# Reshaping a minibinder against an anti-sigma factor antagonist

A glycine sits on the exposed face of a helix in this anti-sigma factor antagonist from Acidobacteriota. With no side chain, it leaves room for a partner to approach the backbone closely. The binder built against this surface was a helical miniprotein of 73 residues.

Target sequence: MLVEFENQGDVCVLRLHGRFATGRDSSYLRAKTDELKSSGSCKVLADFSQVDYIDSTGIGFLIAIYTSILRNPRGRFVLANLNRRVREVLELTRLANVMPIYPSVESAFEALRETQASKQAS

Starting binder: RPFFKLLKGLGSKNAVEVFFEVLELFLEDGEEDYAEDFVEFWLENFGKSGDLSDEEIAELKKRAKELFKKYSQ

Predicted structure:
Amino acid sequence: MLVEFENQGDVCVLRLHGRFATGRDSSYLRAKTDELKSSGSCKVLADFSQVDYIDSTGIGFLIAIYTSILRNPRGRFVLANLNRRVREVLELTRLANVMPIYPSVESAFEALRETQASKQAS
Amino acid sequence: RPFFKLLKGLGSKNAVEVFFEVLELFLEDGEEDYAEDFVEFWLENFGKSGDLSDEEIAELKKRAKELFKKYSQ
């Protein structure tokens, strides 16, 4: 699994490439979580367009990011481009209840921008 | 065995049952650090905001410790 950070405005986009491998990726993914935490990003969008499969290592990675980001009251962590298999895993584990899922990166950005625009208009 | 196949029975289970099934999957895979993260995550997001009493949370924590112990041997 390769994780790349791409800043688009105030949103850090996580580009996920490949597949999660139980027992092989845990140290790498923890280091990536620490890197994200150190960056101070509070709006994070995980792009799953290149991810066909998720396992316990991948679920643990998402939980670690969620916990880090949501310590900030303004923190937002959203997911995009999940295929049916990956989405079912998140639904069965109840993670979909706390990590909003969007069909595309564009719709995820729109949701994050609408929240900001709503706050400004009030 | 496929991780996805192990999860298929969770759709009909209550939140506490899901918690222990997922916790055990982490431990079976040797992901003890993520298992610890999952316990904290679940208590924060489903334990406190759910209808669990302090006694039910204490019992859940006790059962979780037993699972960690089982897989540490």

In the starting model, the binder's Phe26 and Tyr34 both touched that glycine, the target's Gly60. Beside it ran a hydrophobic patch including the target's Ile63, Tyr66, Leu95 and Val98, which met the binder's third helix. The target's Ser26, Arg30, Ser56 and Thr57 formed a polar edge, and its stretch from Glu88 to Arg94 faced the binder's first helix and the loop after it.

All structures and binding outcomes here are computational estimates, and none was measured. Each step applied one or more swaps to the binder, starting from the best design so far.

## Step 1: F26Y

F26Y, in the second helix, was predicted to bind worse and was dropped. Phe26 had rested against the target's Ser56, Ile59 and Gly60, whereas the tyrosine variant could not be placed reliably. The added hydroxyl may have lacked room or a hydrogen-bonding partner so close to the target's helix.

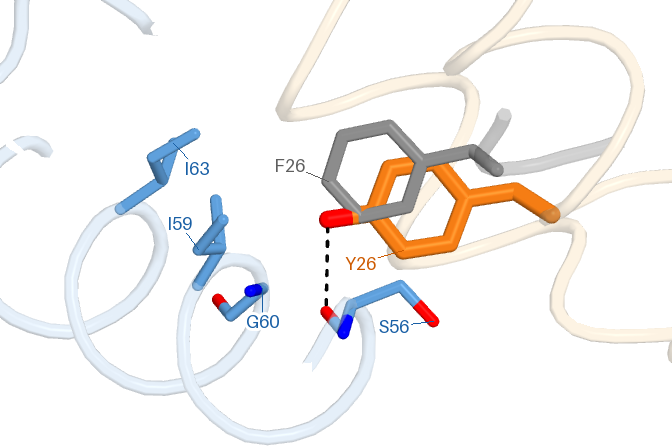
F26Y beside the target's Ser56, Ile59, Gly60 and Ile63, with the old side chain gray, the new one orange and target residues blue. Here and below, any dashes link polar atoms that lie close in one sampled model; the text goes by what most predictions agree on, which may be fewer bonds.

## Step 2: D29R

With D29R, also in the second helix, predicted affinity fell sharply, so aspartate stayed. Asp29 had touched the target's Thr22 and hydrogen-bonded to its Ser56. The variant's position on the target was uncertain, but a long, positive side chain is plausibly a poor substitute for a short hydrogen-bond acceptor.

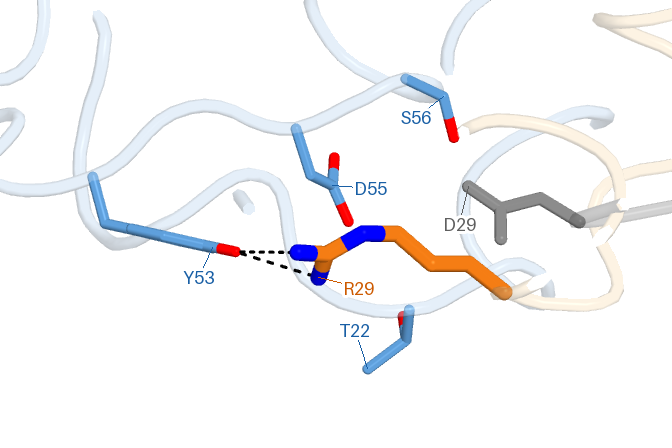
D29R with the target's Thr22, Tyr53, Asp55 and Ser56.

## Step 3: Y34Q

Y34Q, in the third helix, scored far below the starting design and was discarded. The tyrosine had spanned the target's Arg30, Thr57, Gly60 and Phe61. No dependable model of the new complex emerged; glutamine probably could not cover the surface that a broad, flat ring had filled.

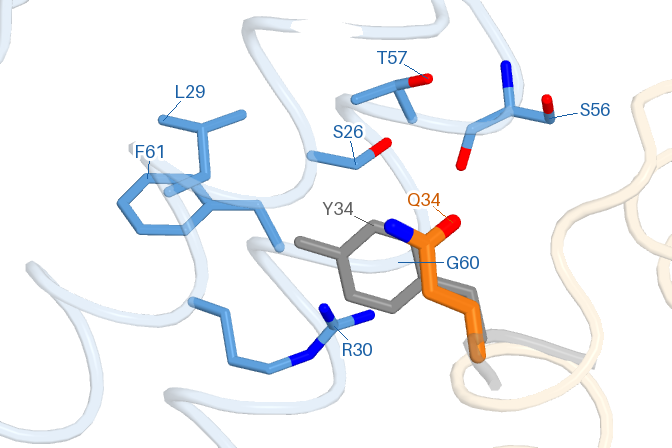
Y34Q with the target's Arg30, Thr57, Gly60, Phe61 and nearby residues.

## Step 4: E31P

E31P, in the loop before the third helix, was expected to hurt binding badly and was not kept. Glu31 had hydrogen-bonded to the target's Ser26, Thr57 and the backbone of Gly23. Proline cannot supply those bonds and also restricts the loop, and either could explain why the variant found no convincing fit.

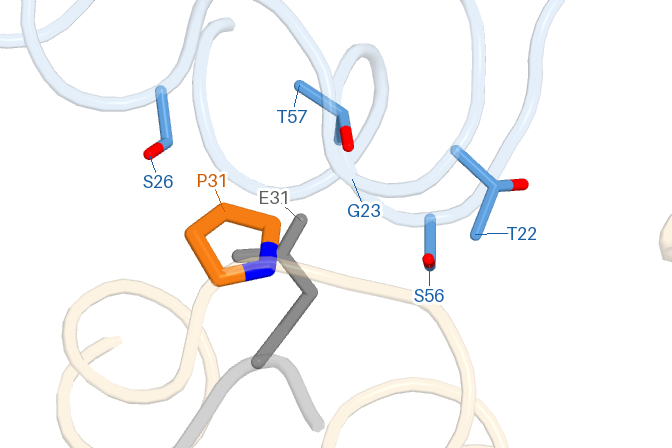
E31P near the target's Gly23, Ser26 and Thr57.

## Step 5: Y34L and N45L

The third-helix pair Y34L and N45L was predicted to bind far worse and was rejected. It removed both the ring over the target's Gly60 and Asn45's hydrogen bond to the target's Tyr66, leaving the binding arrangement unresolved. Step 3 made the loss of Tyr34 a likely cause, though the two swaps were not separated.

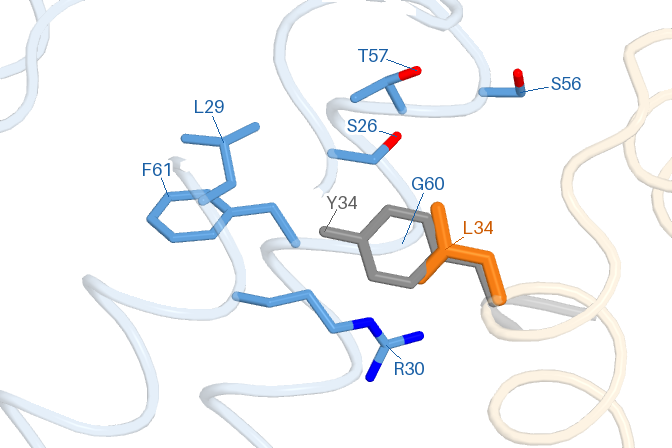
Y34L, with the variant laid onto the earlier design's pose, near the target's Arg30, Thr57, Gly60 and Phe61.

## Step 6: F4K and N45Q

F4K in the first helix and N45Q in the third left predicted affinity about level, and neither was adopted. Lys4 gave up phenylalanine's contacts with the target's Arg85, Glu88 and Val89. Gln45 touched the target's Val98 instead of bonding to Tyr66, and the binder's Phe46 lost contact with the target's Arg94. These original contacts seemed dispensable, unless gains and losses cancelled.

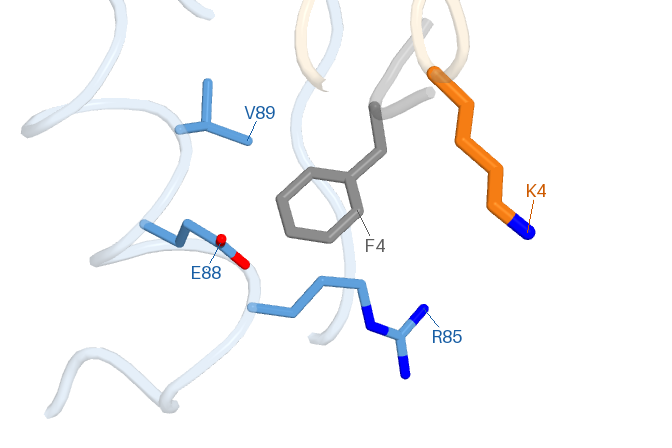
F4K beside the target's Arg85, Glu88 and Val89.

## Step 7: E31D and D33R

Together, E31D in the loop and D33R in the third helix scored far below the starting design, which was retained. The variant had no trustworthy placement. Aspartate may have been too short to reach Glu31's hydrogen-bond partners, while arginine put a positive charge near the target's Arg30, which Asp33 had only grazed. Either could have been responsible.

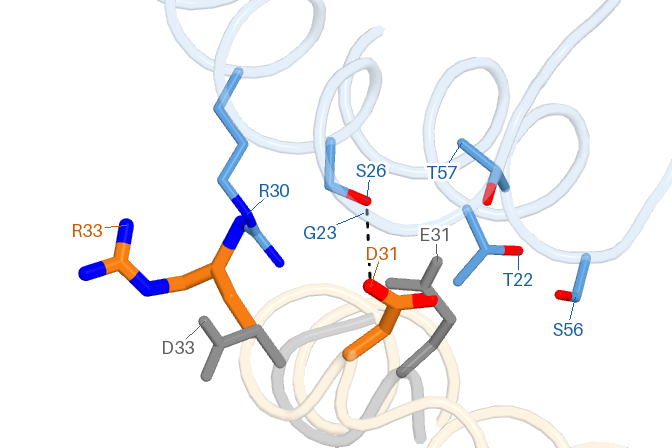
E31D and D33R with the target's Gly23, Ser26, Arg30, Thr57 and their neighbours.

## Step 8: L7T

L7T, in the first helix, was predicted to bind about as well and was set aside. Leucine had contacted the target's Val89 and Thr93, while threonine met Leu92 instead. This position apparently tolerated a smaller, more polar side chain.

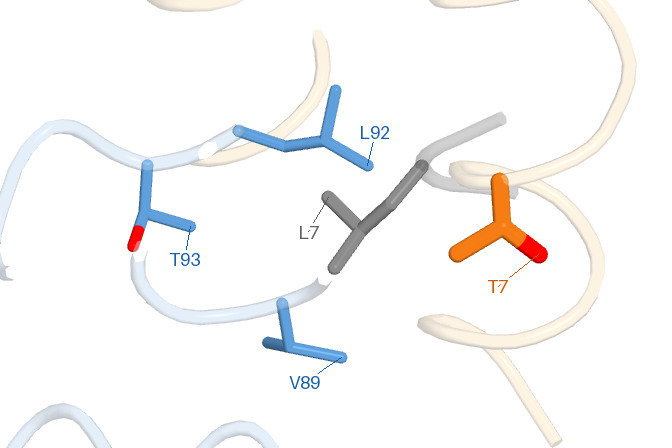
L7T with the target's Val89, Leu92 and Thr93.

## Step 9: L10E

Predicted affinity held steady with L10E, at the end of the first helix, so leucine remained. Leu10 had only brushed the target's Leu92 and Arg94, and glutamate made no lasting contact, although the binder's Val18 now reached Leu92. There was probably little to lose at this position.

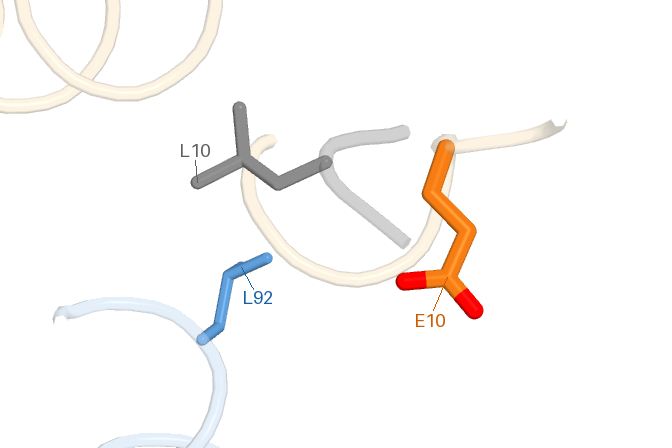
L10E near the target's Leu92, with the old binder laid onto the new pose.

## Step 10: G11R and D33E

G11R, in the loop after the first helix, and D33E, in the third helix, were predicted to bind better, and the pair became the best design so far. Glycine had scarcely reached the target's Leu92; Arg11 lay against it and formed a salt bridge with the target's Glu88. Glu33, one carbon longer than aspartate, turned a glancing contact with the target's Arg30 into another salt bridge. Both swaps brought opposite charges within reach, and their separate contributions were unknown.

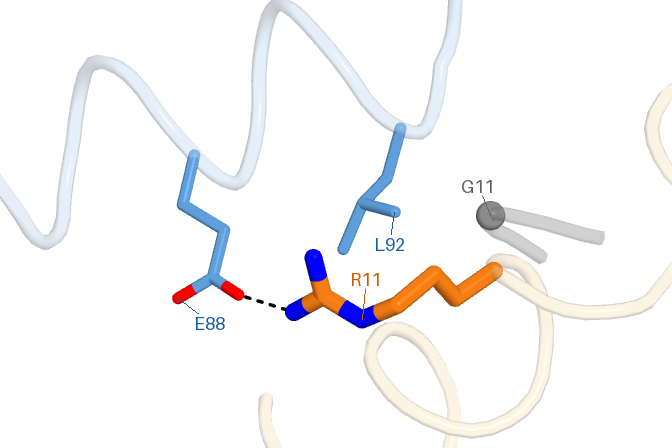
G11R beside the target's Glu88 and Leu92.

## Step 11: K8E, F41M and E66A

K8E, F41M and E66A, in the first, third and fourth helices, scored level with the best design so far and were not carried forward. Glu8 lost lysine's salt bridge to the target's Glu88. Met41 kept phenylalanine's contacts with the target's Ile63, Tyr66, Leu95 and Val98, and the binder's position 66 stayed clear of the interface. Small gains along the first helix may have offset losses, including Glu31's bond to the target's Thr57.

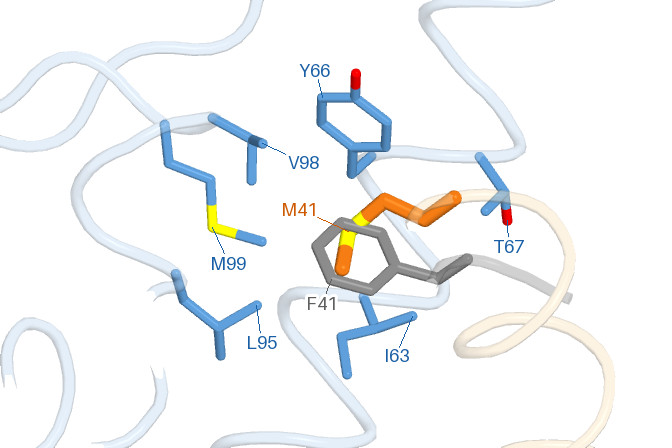
F41M among the target's Ile63, Tyr66, Leu95, Val98 and nearby residues.

## Step 12: D37A, F41M and N45H

Predicted affinity rose with D37A, F41M and N45H, all in the third helix, and all three were kept. Asp37, salt-bridged to the target's Arg30 at the start, by now only skimmed Ile63 and Ala64; alanine lightly touched Ile63 and Thr67. Met41 again preserved the hydrophobic contacts, and His45 kept the target's Val98 but lost Tyr66.

Elsewhere, the binder's Phe3, Leu7 and Leu10 gained contacts as Phe4 and Glu31 lost some. Removing a charge beside a hydrophobic patch may have helped, but no single swap could be credited.

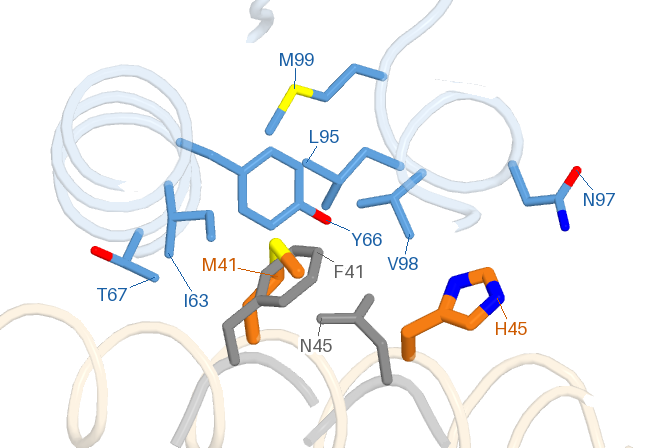
F41M and N45H with the target's Ile63, Tyr66, Leu95, Asn97 and Val98.

## Step 13: E44N

E44N, in the third helix, made no appreciable difference to predicted binding and was left out. Neither side chain held a consistent contact with the target. The binder's Ala15 and Phe26 slipped away from the target's Arg94 and Ser56, respectively, at no evident cost.

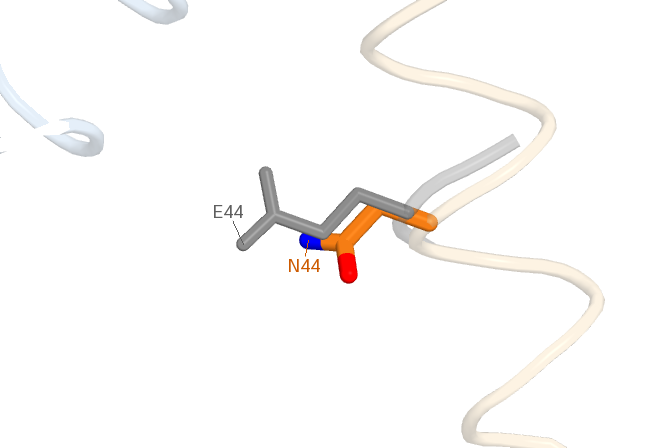
E44N, with no target residue close enough to be drawn.

## Step 14: F38L

F38L, in the third helix, scored above the best design so far and replaced it. Leucine touched the target's Ile63, as phenylalanine had. Around it, the binder's Tyr34 reached the target's Ala64, Ala37 settled against Ile63, and Leu10 gained a backbone hydrogen bond to Arg94, while Ala15 and Val22 lost contacts. The smaller side chain may have let the helix sit more snugly.

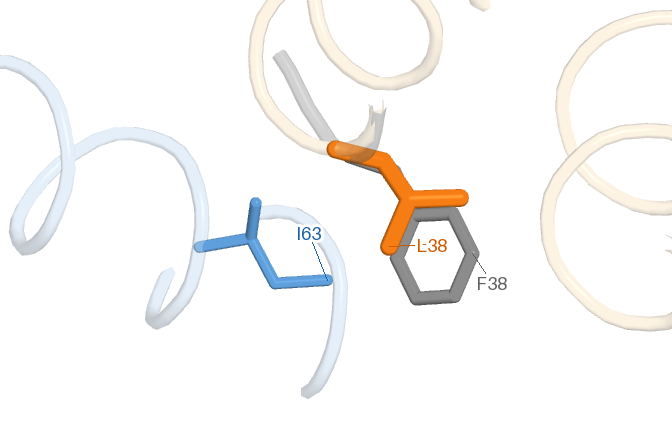
F38L beside the target's Ile63.

## Step 15: F3K and A37S

F3K in the first helix and A37S in the third were expected to hurt binding greatly, and both were discarded. Phe3 had lain against the target's Asp55, Ser56 and Val89, whereas lysine found no stable partner. Serine made only faint contact where alanine had met the target's Ile63, and the binder's Leu7 and Leu10 also lost contacts. Both swaps made nonpolar contact points polar, so either may have contributed.

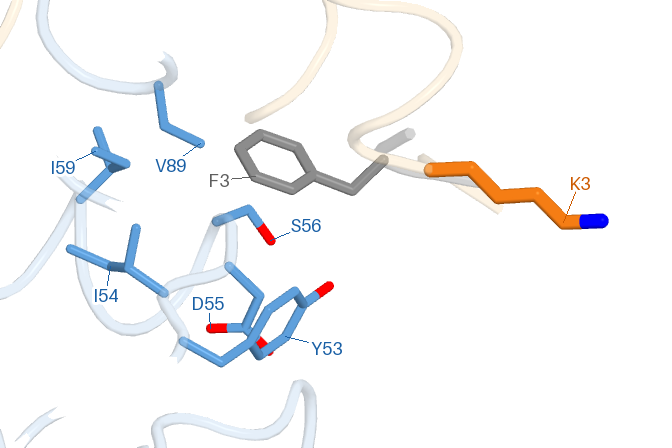
F3K with the target's Asp55, Ser56, Ile59, Val89 and adjacent residues.

## Step 16: D29P, A37V and L38M

Predicted affinity dropped steeply with D29P in the second helix and A37V and L38M in the third, so none was kept. Asp29 had been only marginally in touch with the target's Ser56, while Ala37 and Leu38 both met Ile63. The variant could not be positioned with confidence. Proline may have distorted its helix, or the reshaped side chains may have crowded Ile63.

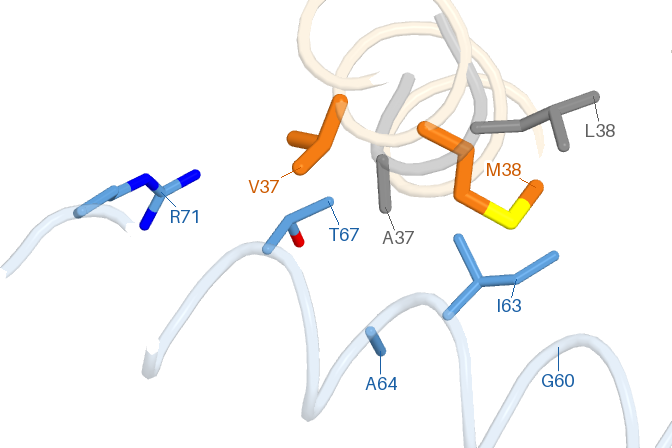
L38M and A37V, with the variant laid onto the earlier design's pose, near the target's Gly60, Ile63, Ala64 and Thr67.

## Step 17: F26T, M41T and E44M

F26T in the second helix, with M41T and E44M in the third, was predicted to bind far worse and was rejected. Phe26 and Met41 had together covered the target from Ser56 and Gly60 across Ile63 to Val98, while Glu44 lay at the fringe of Tyr66 and Leu70. No reliable complex was obtained. Two small threonines probably left too much hydrophobic surface uncovered, though the swaps were not tested apart.

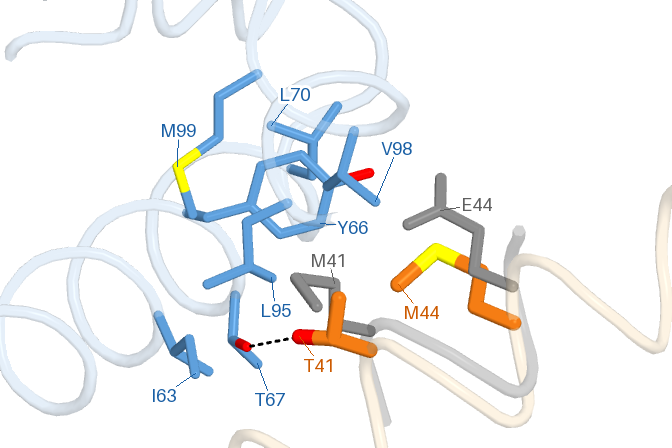
M41T and E44M with the target's Ile63, Tyr66, Leu70, Leu95 and Val98.

## Step 18: E44N

Repeated on the newer design, E44N again left predicted affinity essentially unchanged and was not adopted. Asparagine lost glutamate's slight contact with the target's Tyr66 and Leu70, which apparently contributed little.

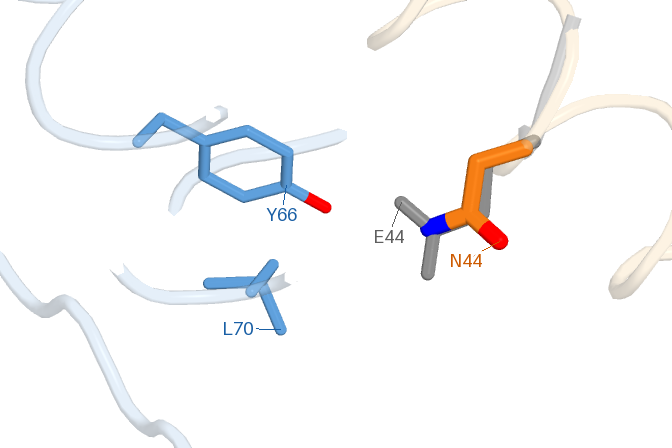
E44N near the target's Tyr66 and Leu70.

## What this target wants from a binder

The best design overall came from step 14 and carried G11R, D33E, D37A, F38L, F41M and N45H. It was predicted to bind far better than the starting design, with a confidently modelled interface.

Final binder: RPFFKLLKGLRSKNAVEVFFEVLELFLEDGEEEYAEALVEMWLEHFGKSGDLSDEEIAELKKRAKELFKKYSQ

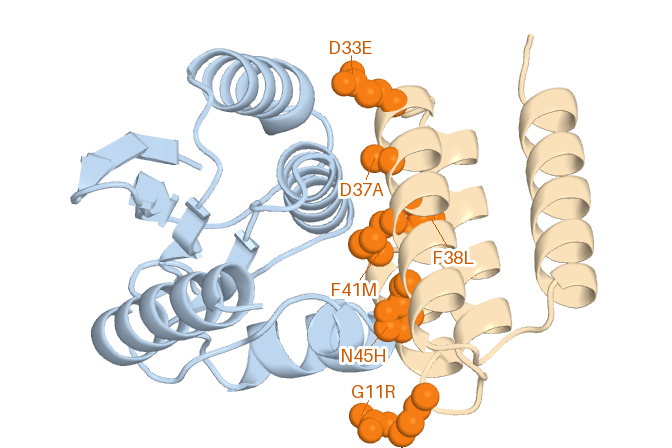
The whole final complex, with the target pale blue, the binder pale orange and side chains that differ from the start as orange spheres.

The predictions favored aromatic rings over the target's Gly60, supplied by the binder's Phe26 and Tyr34. Around the target's Ile63 they favored a nonpolar set: a small alanine at binder position 37, leucine rather than phenylalanine at 38, and methionine or phenylalanine at 41, reaching across to the target's Tyr66, Leu95 and Val98. The binder's Phe3 also appeared worth keeping, although it was never changed alone.

At the rim, the favored design offered long side chains of complementary charge, with the binder's Arg11 facing the target's Glu88, Glu33 facing Arg30, and Glu40 facing Arg71. It also kept Asp29 and Glu31 by the target's Ser56 and Ser26. Binder positions 4, 7, 10, 44 and 45 seemed more forgiving.

The predictions argued against even an added hydroxyl on the binder's Phe26, against losing the ring at 34, and against arginine at 29 or proline at 31. Evidence from combined swaps also cautioned against shortening Glu31, placing a positive charge near the target's Arg30, or putting small polar residues on its hydrophobic patch.